Target, an MmcQ/YjbR family DNA-binding protein from Iodobacter: MDIEATKNYCRSLAGASEKVFAAPANIHVFYVGDKQFAWFKTSQPEQGRLSIRSAAERFLELTDQEGIKPARYMQRFHWISISDLTSKESGFIRMLIDESYQKAFSNLTKKTQKNIKPVNS

Starting binder, a nanobody (VHH): EVQLVESGGGLVQPGGSLRLSCTTSTSIFSTYIMGWYRQAPGKQRELVASIDPDGMTDYADSMKGRFTISRDNARNTVFLEMNNLTTEDTAVYYCNAELFGGSSDDGNYWGQGTQVTVSS

Here is the predicted structure of the unmutated complex.
């Protein structure tokens, strides 16, 4: 999937916000409420590397695939990194982002969840 | 460079409690995975607890729910609450910061440590 298209997809999700952290972090982070669901490396090497949350039960399956690794320092929290987004099918990448977003969303307070996705307005 | 300053260590009786604090000198705290490690004399440094930027926690199995890690991003501070301490908890406790977007040579910082001594 194209890196800018992937960022635009993250940006389109309900309640999404973003922040860029300069050196030494060099990351572009997407949030739902106060929870992170995706970040992109902004510097070389691996500029555009996507890191996202994964479900604990999917972590081993996903990290066994070519080009998917445990996220640096975040393996204990079941984050994964995808170093070449352009080599991956767009529907697959969108599905993984949706799962990361839903995990982050489920960790928000019920009040914040309702503010982002109100039920019956 | 991130500087980490631990405090709250000291001498405590078995069954007692301590609260450790670690404050950073920089404003980029909110992008770090914070952790507490400990090292007893003659042993390897071991993970006690870690907490991600969003407040998700992970504990070493040996801590048996006696320890609680928390963070206050507004004050650039991470805490370790230690309860029901035993003599086996005697160690130097180190604060750690790991930047998940960094290289292997960058984004991993350690405090100087604070001594915790549990003795009757």
């Amino acid at each position: 999937m194209d890196i800018e298209a992937t960022k635009n997809y993250c940006r389109s999700l309900a309640g999404a916000s973003e922040k860029v952290f300069a050196a030494p972090a060099n990351i572009h982070v997407f949030y739902v409420g106060d929870k992170q669901f995706a970040w992109f490396k902004t510097s070389q090497p691996e500029q555009g590397r996507l890191s996202i949350r994964s479900a604990a039960e999917r972590f081993l399956e996903l990290t066994d695939q070519e080009g998917i690794k445990p996220a640096r320092y975040m393996q204990r929290f079941h984050w994964i990194s995808i170093s070449d987004l352009t080599s991956k099918e767009s529907g697959f990448i969108r599905m993984l982002i949706d799962e990361s977003y839903q995990k982050a969303f489920s960790n928000l307070t019920k009040k914040t969840q309702k503010n982002i996705k109100p039920v019956n307005s | 460079e991130v500087q980490l300053v631990e405090s709250g260590g000291g001498l405590v009786q078995p069954g007692g409690s301590l609260r450790l604090s670690c404050t950073t000198s920089t404003s980029i705290f909110s992008t770090y995975i914070m952790g507490w490690y400990r090292q007893a004399p003659g042993k390897q440094r071991e993970l006690v607890a870690s907490i991600d930027p969003d407040g998700m926690t992970d504990y070493a199995d040996s801590m048996k729910g006696r320890f609680t890690i928390s963070r206050d991003n507004a004050r650039n501070t991470v805490f370790l609450e230690m309860n029901n301490l035993t003599t086996e908890d005697t160690a130097v406790y180190y604060c750690n910061a790991e930047l998940f977007g960094g290289s292997s040579d960058d984004g991993n910082y350690w405090g100087q440590g604070t001594q915790v001594t549990v003795s009757s």

The site spans target strands carrying F21, K35, Q36, W39 and R53, and loops carrying P24, A25 and the stretch from R72 to F77. All three of the binder's complementarity-determining regions (CDRs) reach it. Numbering runs sequentially along each chain, not by an antibody scheme.

The structures and binding effects that follow are computed predictions, and none has been measured. Each trial mutates the baseline, the best binder so far.

## Trial 1: D52Y

Problem: Sort D52Y into one of three bins: predicted stronger binder, weaker binder, or no change.

Solution: A much weaker binder is predicted. In CDR2, D52 rests against target M74 and F77. Tyrosine might seem a natural partner for these hydrophobic neighbors, yet the mutant cannot be placed reliably on the target. The ring may simply be too large.

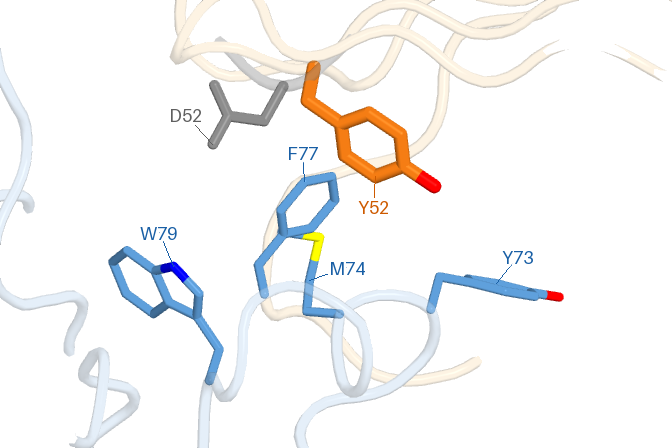
D52Y beside target Y73, M74, F77 and W79, with the old side chain gray, the new one orange and the target's residues blue. Each close-up shows one of several predicted models, with close polar atoms joined by dashes; the text counts only contacts that most of the models share.

## Trial 2: T57K

Problem: Could T57K give the binder a tighter hold on the target?

Solution: No, the predicted hold stays similar. Threonine and lysine at this CDR2 position both only graze target F77, so the added charge finds no partner. Binder I33 picks up contact with F77, to no evident benefit.

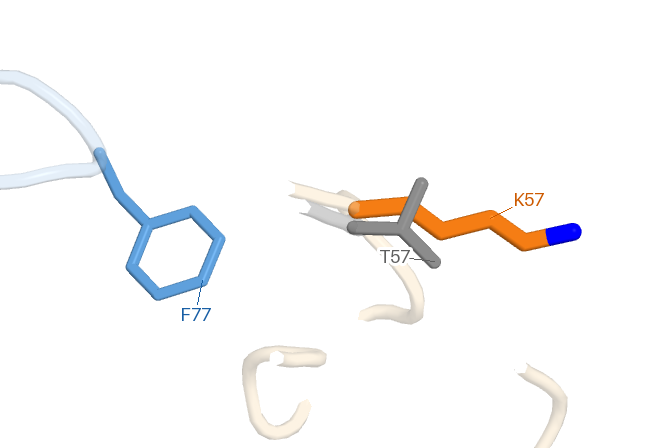
T57K near target F77.

## Trial 3: L99Y

Problem: Could L99Y cost the binder some of its grip?

Solution: No, the modelled grip stays about as before. Tyrosine covers target P24 and A25 just as this CDR3 leucine does, suggesting that either nonpolar surface serves. Elsewhere, backbone hydrogen bonds form from binder S30 to target Q36 and binder F100 to target R49, while binder D54 loses a hydrogen bond to Q36.

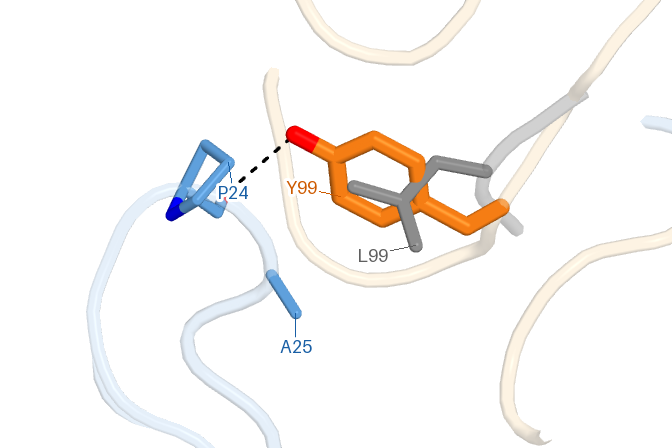
L99Y with target P24 and A25.

## Trial 4: G107I

Problem: Suppose G107I is introduced into the binder. What happens to its predicted binding?

Solution: Probably little change at all. The CDR3 glycine only brushes target Y73, whereas isoleucine settles against target P24. An extra hydrophobic contact does not automatically pay.

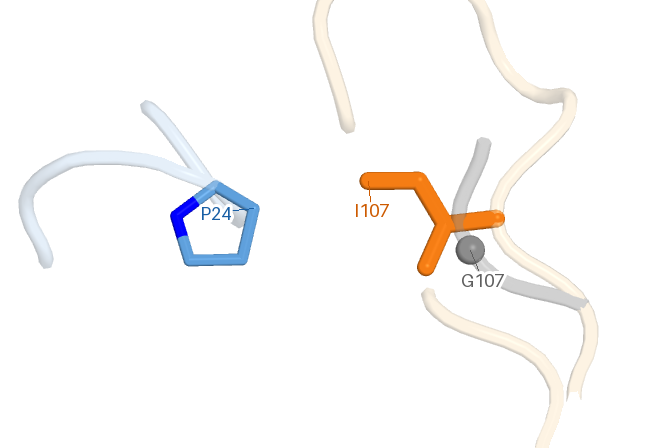
G107I near target P24.

## Trial 5: D54G

Problem: Which bin does D54G belong in: stronger binder, weaker binder, or no change?

Solution: A weaker binder is predicted. D54 in CDR2 nestles against target K35 and Q36, hydrogen-bonds with both, and forms a salt bridge with target R53. With glycine, no dependable binding arrangement emerges. Removing the carboxylate and freeing the backbone plausibly undoes a polar anchor.

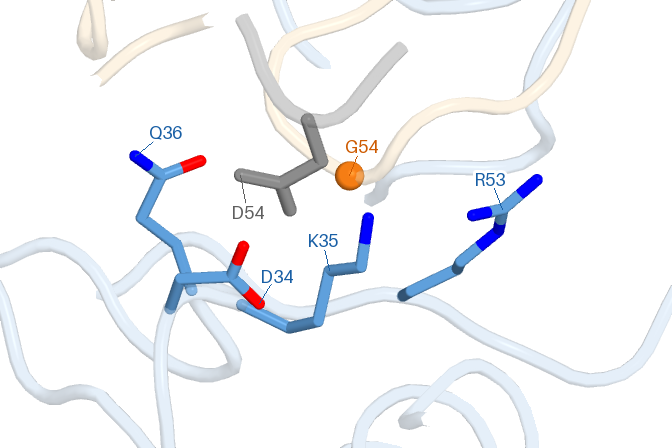
D54G with target D34, K35, Q36 and R53.

## Trial 6: M56W

Problem: Could M56W give the binder a tighter hold?

Solution: Yes, a tighter hold is predicted, and M56W joins the baseline. The CDR2 methionine lies against target F77 alone. Tryptophan keeps that contact and extends to target R53, K103 and N107, its broad ring probably suiting both the phenylalanine and the long basic side chains.

The polar network shifts too. The salt bridge with target R53 passes from binder D54 to D52, and D54 gains a backbone hydrogen bond to target N107.

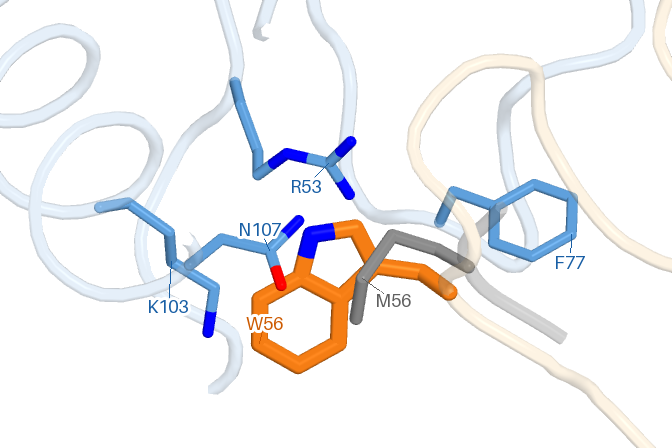
M56W with target R53, F77, K103 and N107.

## Trial 7: I51V/S103Y

Problem: Could I51V/S103Y cost the binder some of its grip?

Solution: Yes, the modelled grip loosens. In CDR2, position 51 skims target F77 with either side chain. In CDR3, S103 lightly touches target R72, while tyrosine leans on target P45 instead. These contacts do not explain the loss, and neither mutation is tested alone.

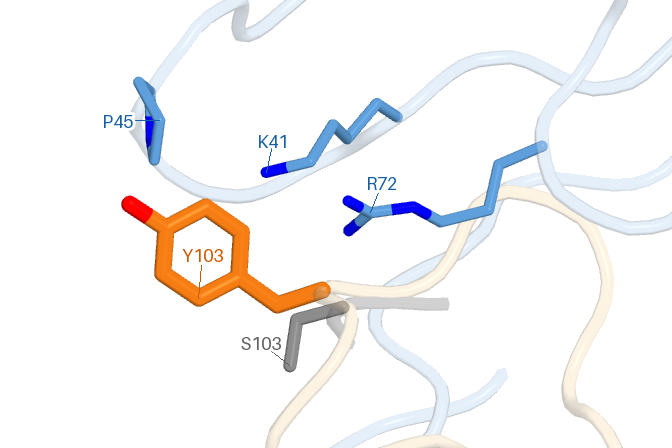
S103Y with target K41, P45 and R72.

## Trial 8: D58H

Problem: Suppose D58H is introduced. What happens to predicted binding?

Solution: It likely improves, and D58H is carried forward alongside M56W. Both residues at this CDR2 position lie against target R76 and F77, so no new partner accounts for the gain. The aspartate forms no salt bridge with R76 despite being close, and a flat, largely neutral histidine ring may fit the arginine and phenylalanine better.

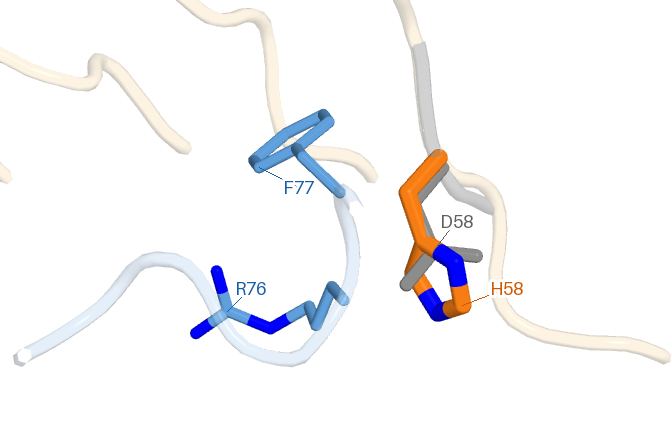
D58H with target R76 and F77.

## Trial 9: Y109F

Problem: Sort Y109F: stronger binder, weaker binder, or no change?

Solution: Essentially no change is predicted. Neither ring at this CDR3 position makes lasting contact with the target, so the hydroxyl appears dispensable for binding.

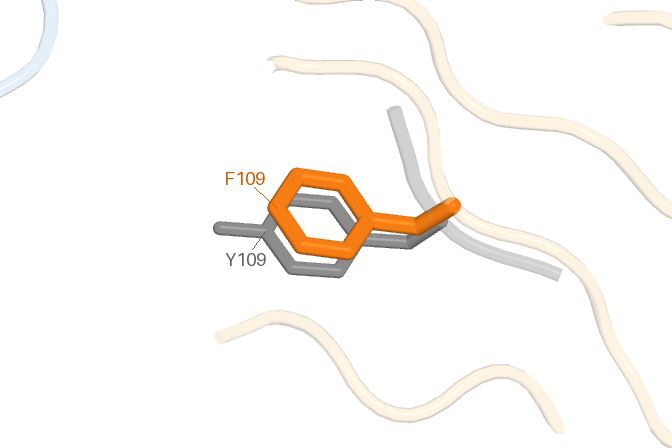
Y109F, with no target residue close enough to be drawn.

## Trial 10: G101L/G102R

Problem: Could G101L/G102R tighten the binder's hold?

Solution: No, a looser hold is predicted. In CDR3, G101 passes lightly over target A25, N26, I27 and K41, and G102 makes a backbone hydrogen bond to target R72. Leucine now meets target W39 and arginine meets target Y73, but that hydrogen bond disappears. Binder W56 also loses target F77, and binder E98 loses Y73. The added bulk may shift the binder, though either mutation could be responsible.

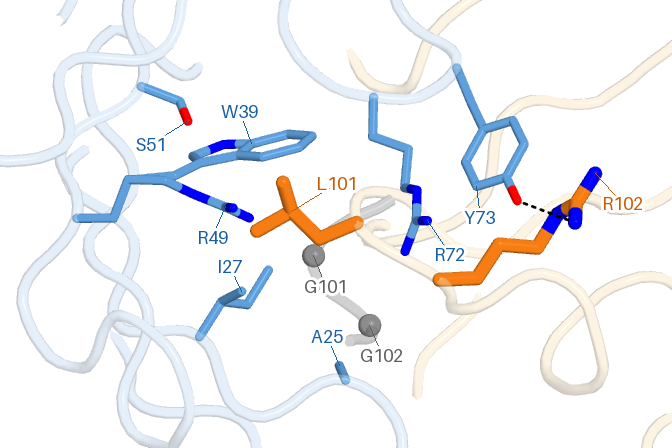
G101L/G102R with target residues including A25, I27, W39, R72 and Y73.

## Trial 11: L99P

Problem: Could L99P cost the binder some grip?

Solution: Yes, the grip is expected to loosen. Proline abandons leucine's partners, target P24 and A25, for target Y73, and binder G102 loses its bond to target R72. A backbone hydrogen bond from binder G101 to target R49 and a salt bridge from binder D105 to target K41 do not compensate. Since tyrosine is tolerated here, proline's constrained backbone probably reshapes CDR3.

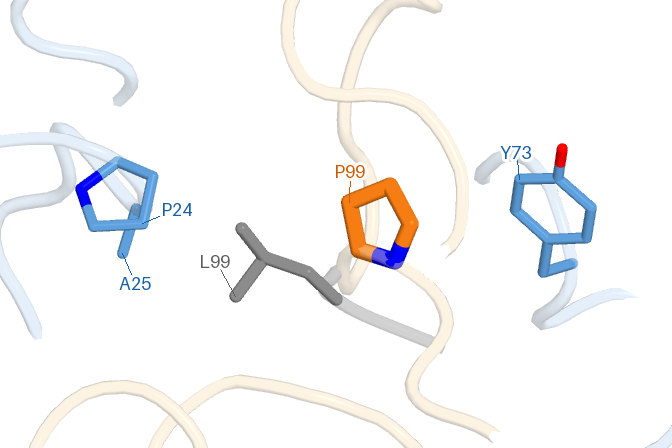
L99P with target P24, A25 and Y73.

## Trial 12: D54Q/S104G

Problem: Suppose D54Q/S104G is introduced. What happens to predicted binding?

Solution: It probably weakens a great deal. In CDR2, glutamine retains hydrogen bonds to target Q36 and N107 and reaches target R53, W79, S100 and A104, but gives up aspartate's hold on target K35. In CDR3, position 104 goes from grazing target R72 to bonding with it through the backbone.

Binder S50, D52 and P53 gain contacts, while binder I28 and L99 both leave target P24. Together with D54G, this suggests that position 54 needs a short acidic side chain, although S104G may share the blame.

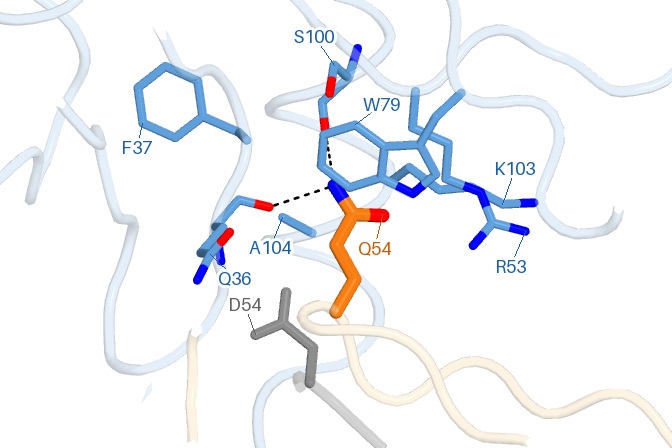
D54Q with target residues including Q36, R53, W79, S100 and A104.

## Trial 13: F100D

Problem: Where does F100D fall: stronger binder, weaker binder, or no change?

Solution: A weaker binder is predicted. F100 in CDR3 sits against target W39 and M74. Aspartate leaves them to form a salt bridge with target R49 and a hydrogen bond to the backbone of target R72. Binder L99 loses target P24, while binder I28 and P53 gain target A25 and Q36, respectively. The new polar bonds apparently cannot replace the hydrophobic contact.

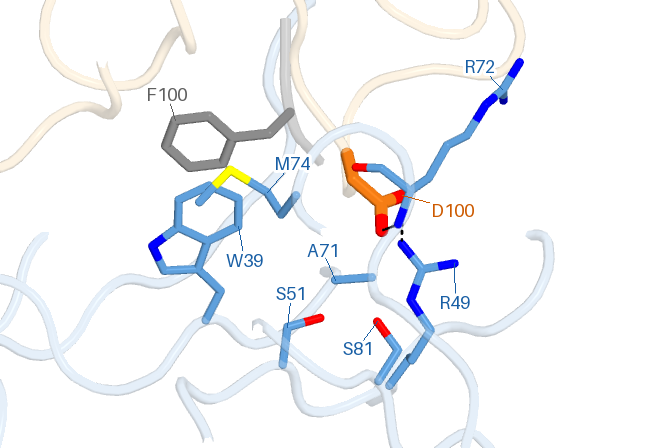
F100D with target residues including W39, R49, R72 and M74.

## Trial 14: F100H

Problem: Could F100H give the binder a tighter hold?

Solution: No, the predicted hold is looser. Histidine keeps phenylalanine's contacts with target W39 and M74 and adds target W79, while binder G101 gains a backbone hydrogen bond to target R49. A ring is evidently not enough: burying polar nitrogens in this greasy patch probably carries a cost.

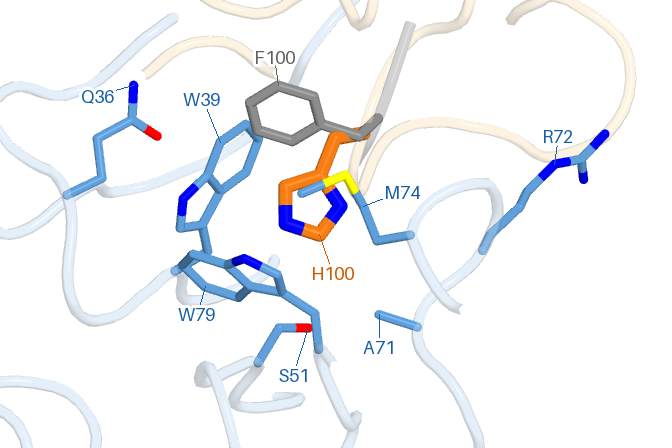
F100H with target residues including W39, M74 and W79.

## Trial 15: G102T/S103A

Problem: Could G102T/S103A cost the binder some of its grip?

Solution: Yes, the computed grip loosens. Threonine trades the glycine's backbone hydrogen bond to target R72 for glancing contacts with target P24, A25, R72 and Y73. Alanine loses serine's faint touch on R72, although binder D105 gains a salt bridge there. This CDR3 turn may need glycine's flexibility, but G102 is never replaced alone.

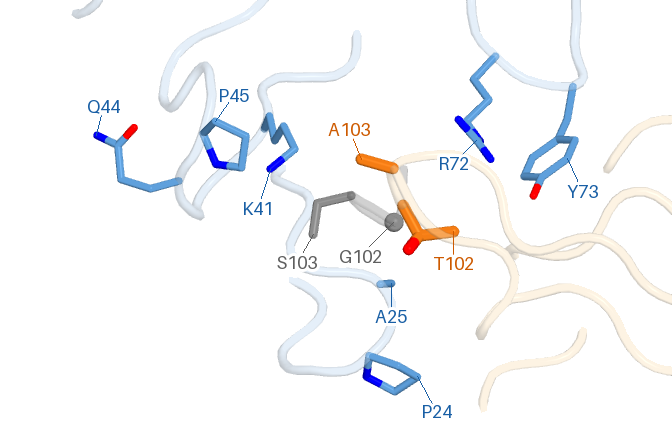
G102T/S103A with target residues including P24, A25, R72 and Y73.

## Trial 16: D52F

Problem: Suppose D52F is introduced. What happens to predicted binding?

Solution: It probably weakens sharply. In this baseline, D52 forms a salt bridge with target R53 besides touching target M74 and F77. Phenylalanine, like tyrosine, leaves the binder without a trustworthy placement. D52Y fares badly even before that bridge exists, so crowding is the likelier common cause, with lost charge perhaps adding to it.

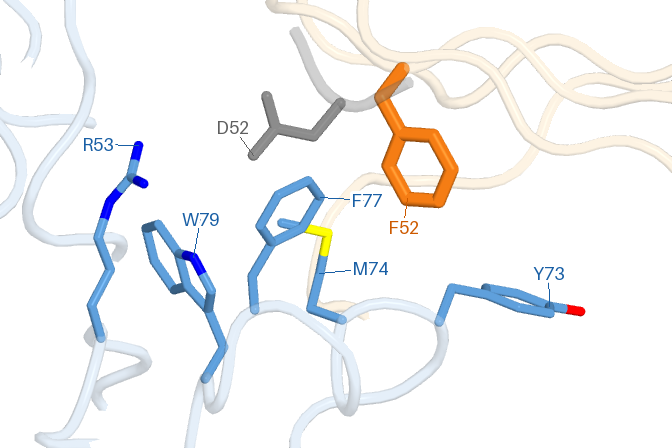
D52F with target R53, Y73, M74, F77 and W79.

## Trial 17: I33V/F100I

Problem: Sort I33V/F100I into its bin: stronger binder, weaker binder, or no change.

Solution: A stronger binder is predicted, and both mutations are kept. In CDR1, the shorter valine retains target M74 and F77 but releases target Y73. In CDR3, isoleucine holds target W39 and M74 and also reaches target I27. The backbone hydrogen bond to target R72 moves from binder G102 to G101. Isoleucine fits the idea that position 100 needs hydrophobicity rather than a ring, but the credit belongs to the pair.

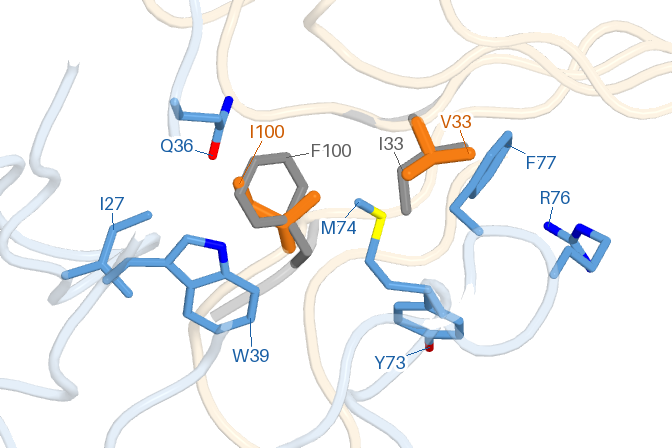
I33V/F100I with target residues including I27, W39, Y73, M74 and F77.

## The resulting design

The best design overall carries I33V/M56W/D58H/F100I. It is predicted to bind far better than the starting binder, with a confidently modelled interface.

Its sequence: EVQLVESGGGLVQPGGSLRLSCTTSTSIFSTYVMGWYRQAPGKQRELVASIDPDGWTHYADSMKGRFTISRDNARNTVFLEMNNLTTEDTAVYYCNAELIGGSSDDGNYWGQGTQVTVSS

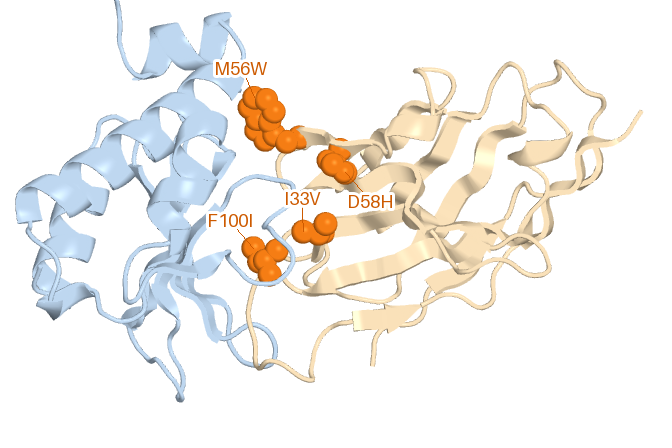
The whole final complex, with the target pale blue, the binder pale orange and the side chains that differ from the start as orange spheres.

## What this target wants

In CDR2, the predictions favor two aspartates: D52 paired with target R53, and D54 bonded to target K35, Q36 and N107. Beside them, they favor a broad tryptophan at 56, spanning target R53, F77, K103 and N107, and histidine at 58 against target R76 and F77.

Around target M74, they favor hydrophobic side chains, best of all V33 together with I100, which also meets target I27 and W39. Leucine or tyrosine at 99 covers target P24 and A25. Binder I28 and T31 against target F21, and the salt bridge from binder E98 to target R76, persist but go untested. The CDR3 tip seems best left small and flexible, its backbone bonding to target R72 and A25.

The substitutions tried at binder positions 57, 107 and 109 make little predicted difference. The predictions argue against aromatic bulk at 52, loss of the aspartate at 54, proline at 99, polar side chains at 100 and, less certainly, larger residues at 101 to 103.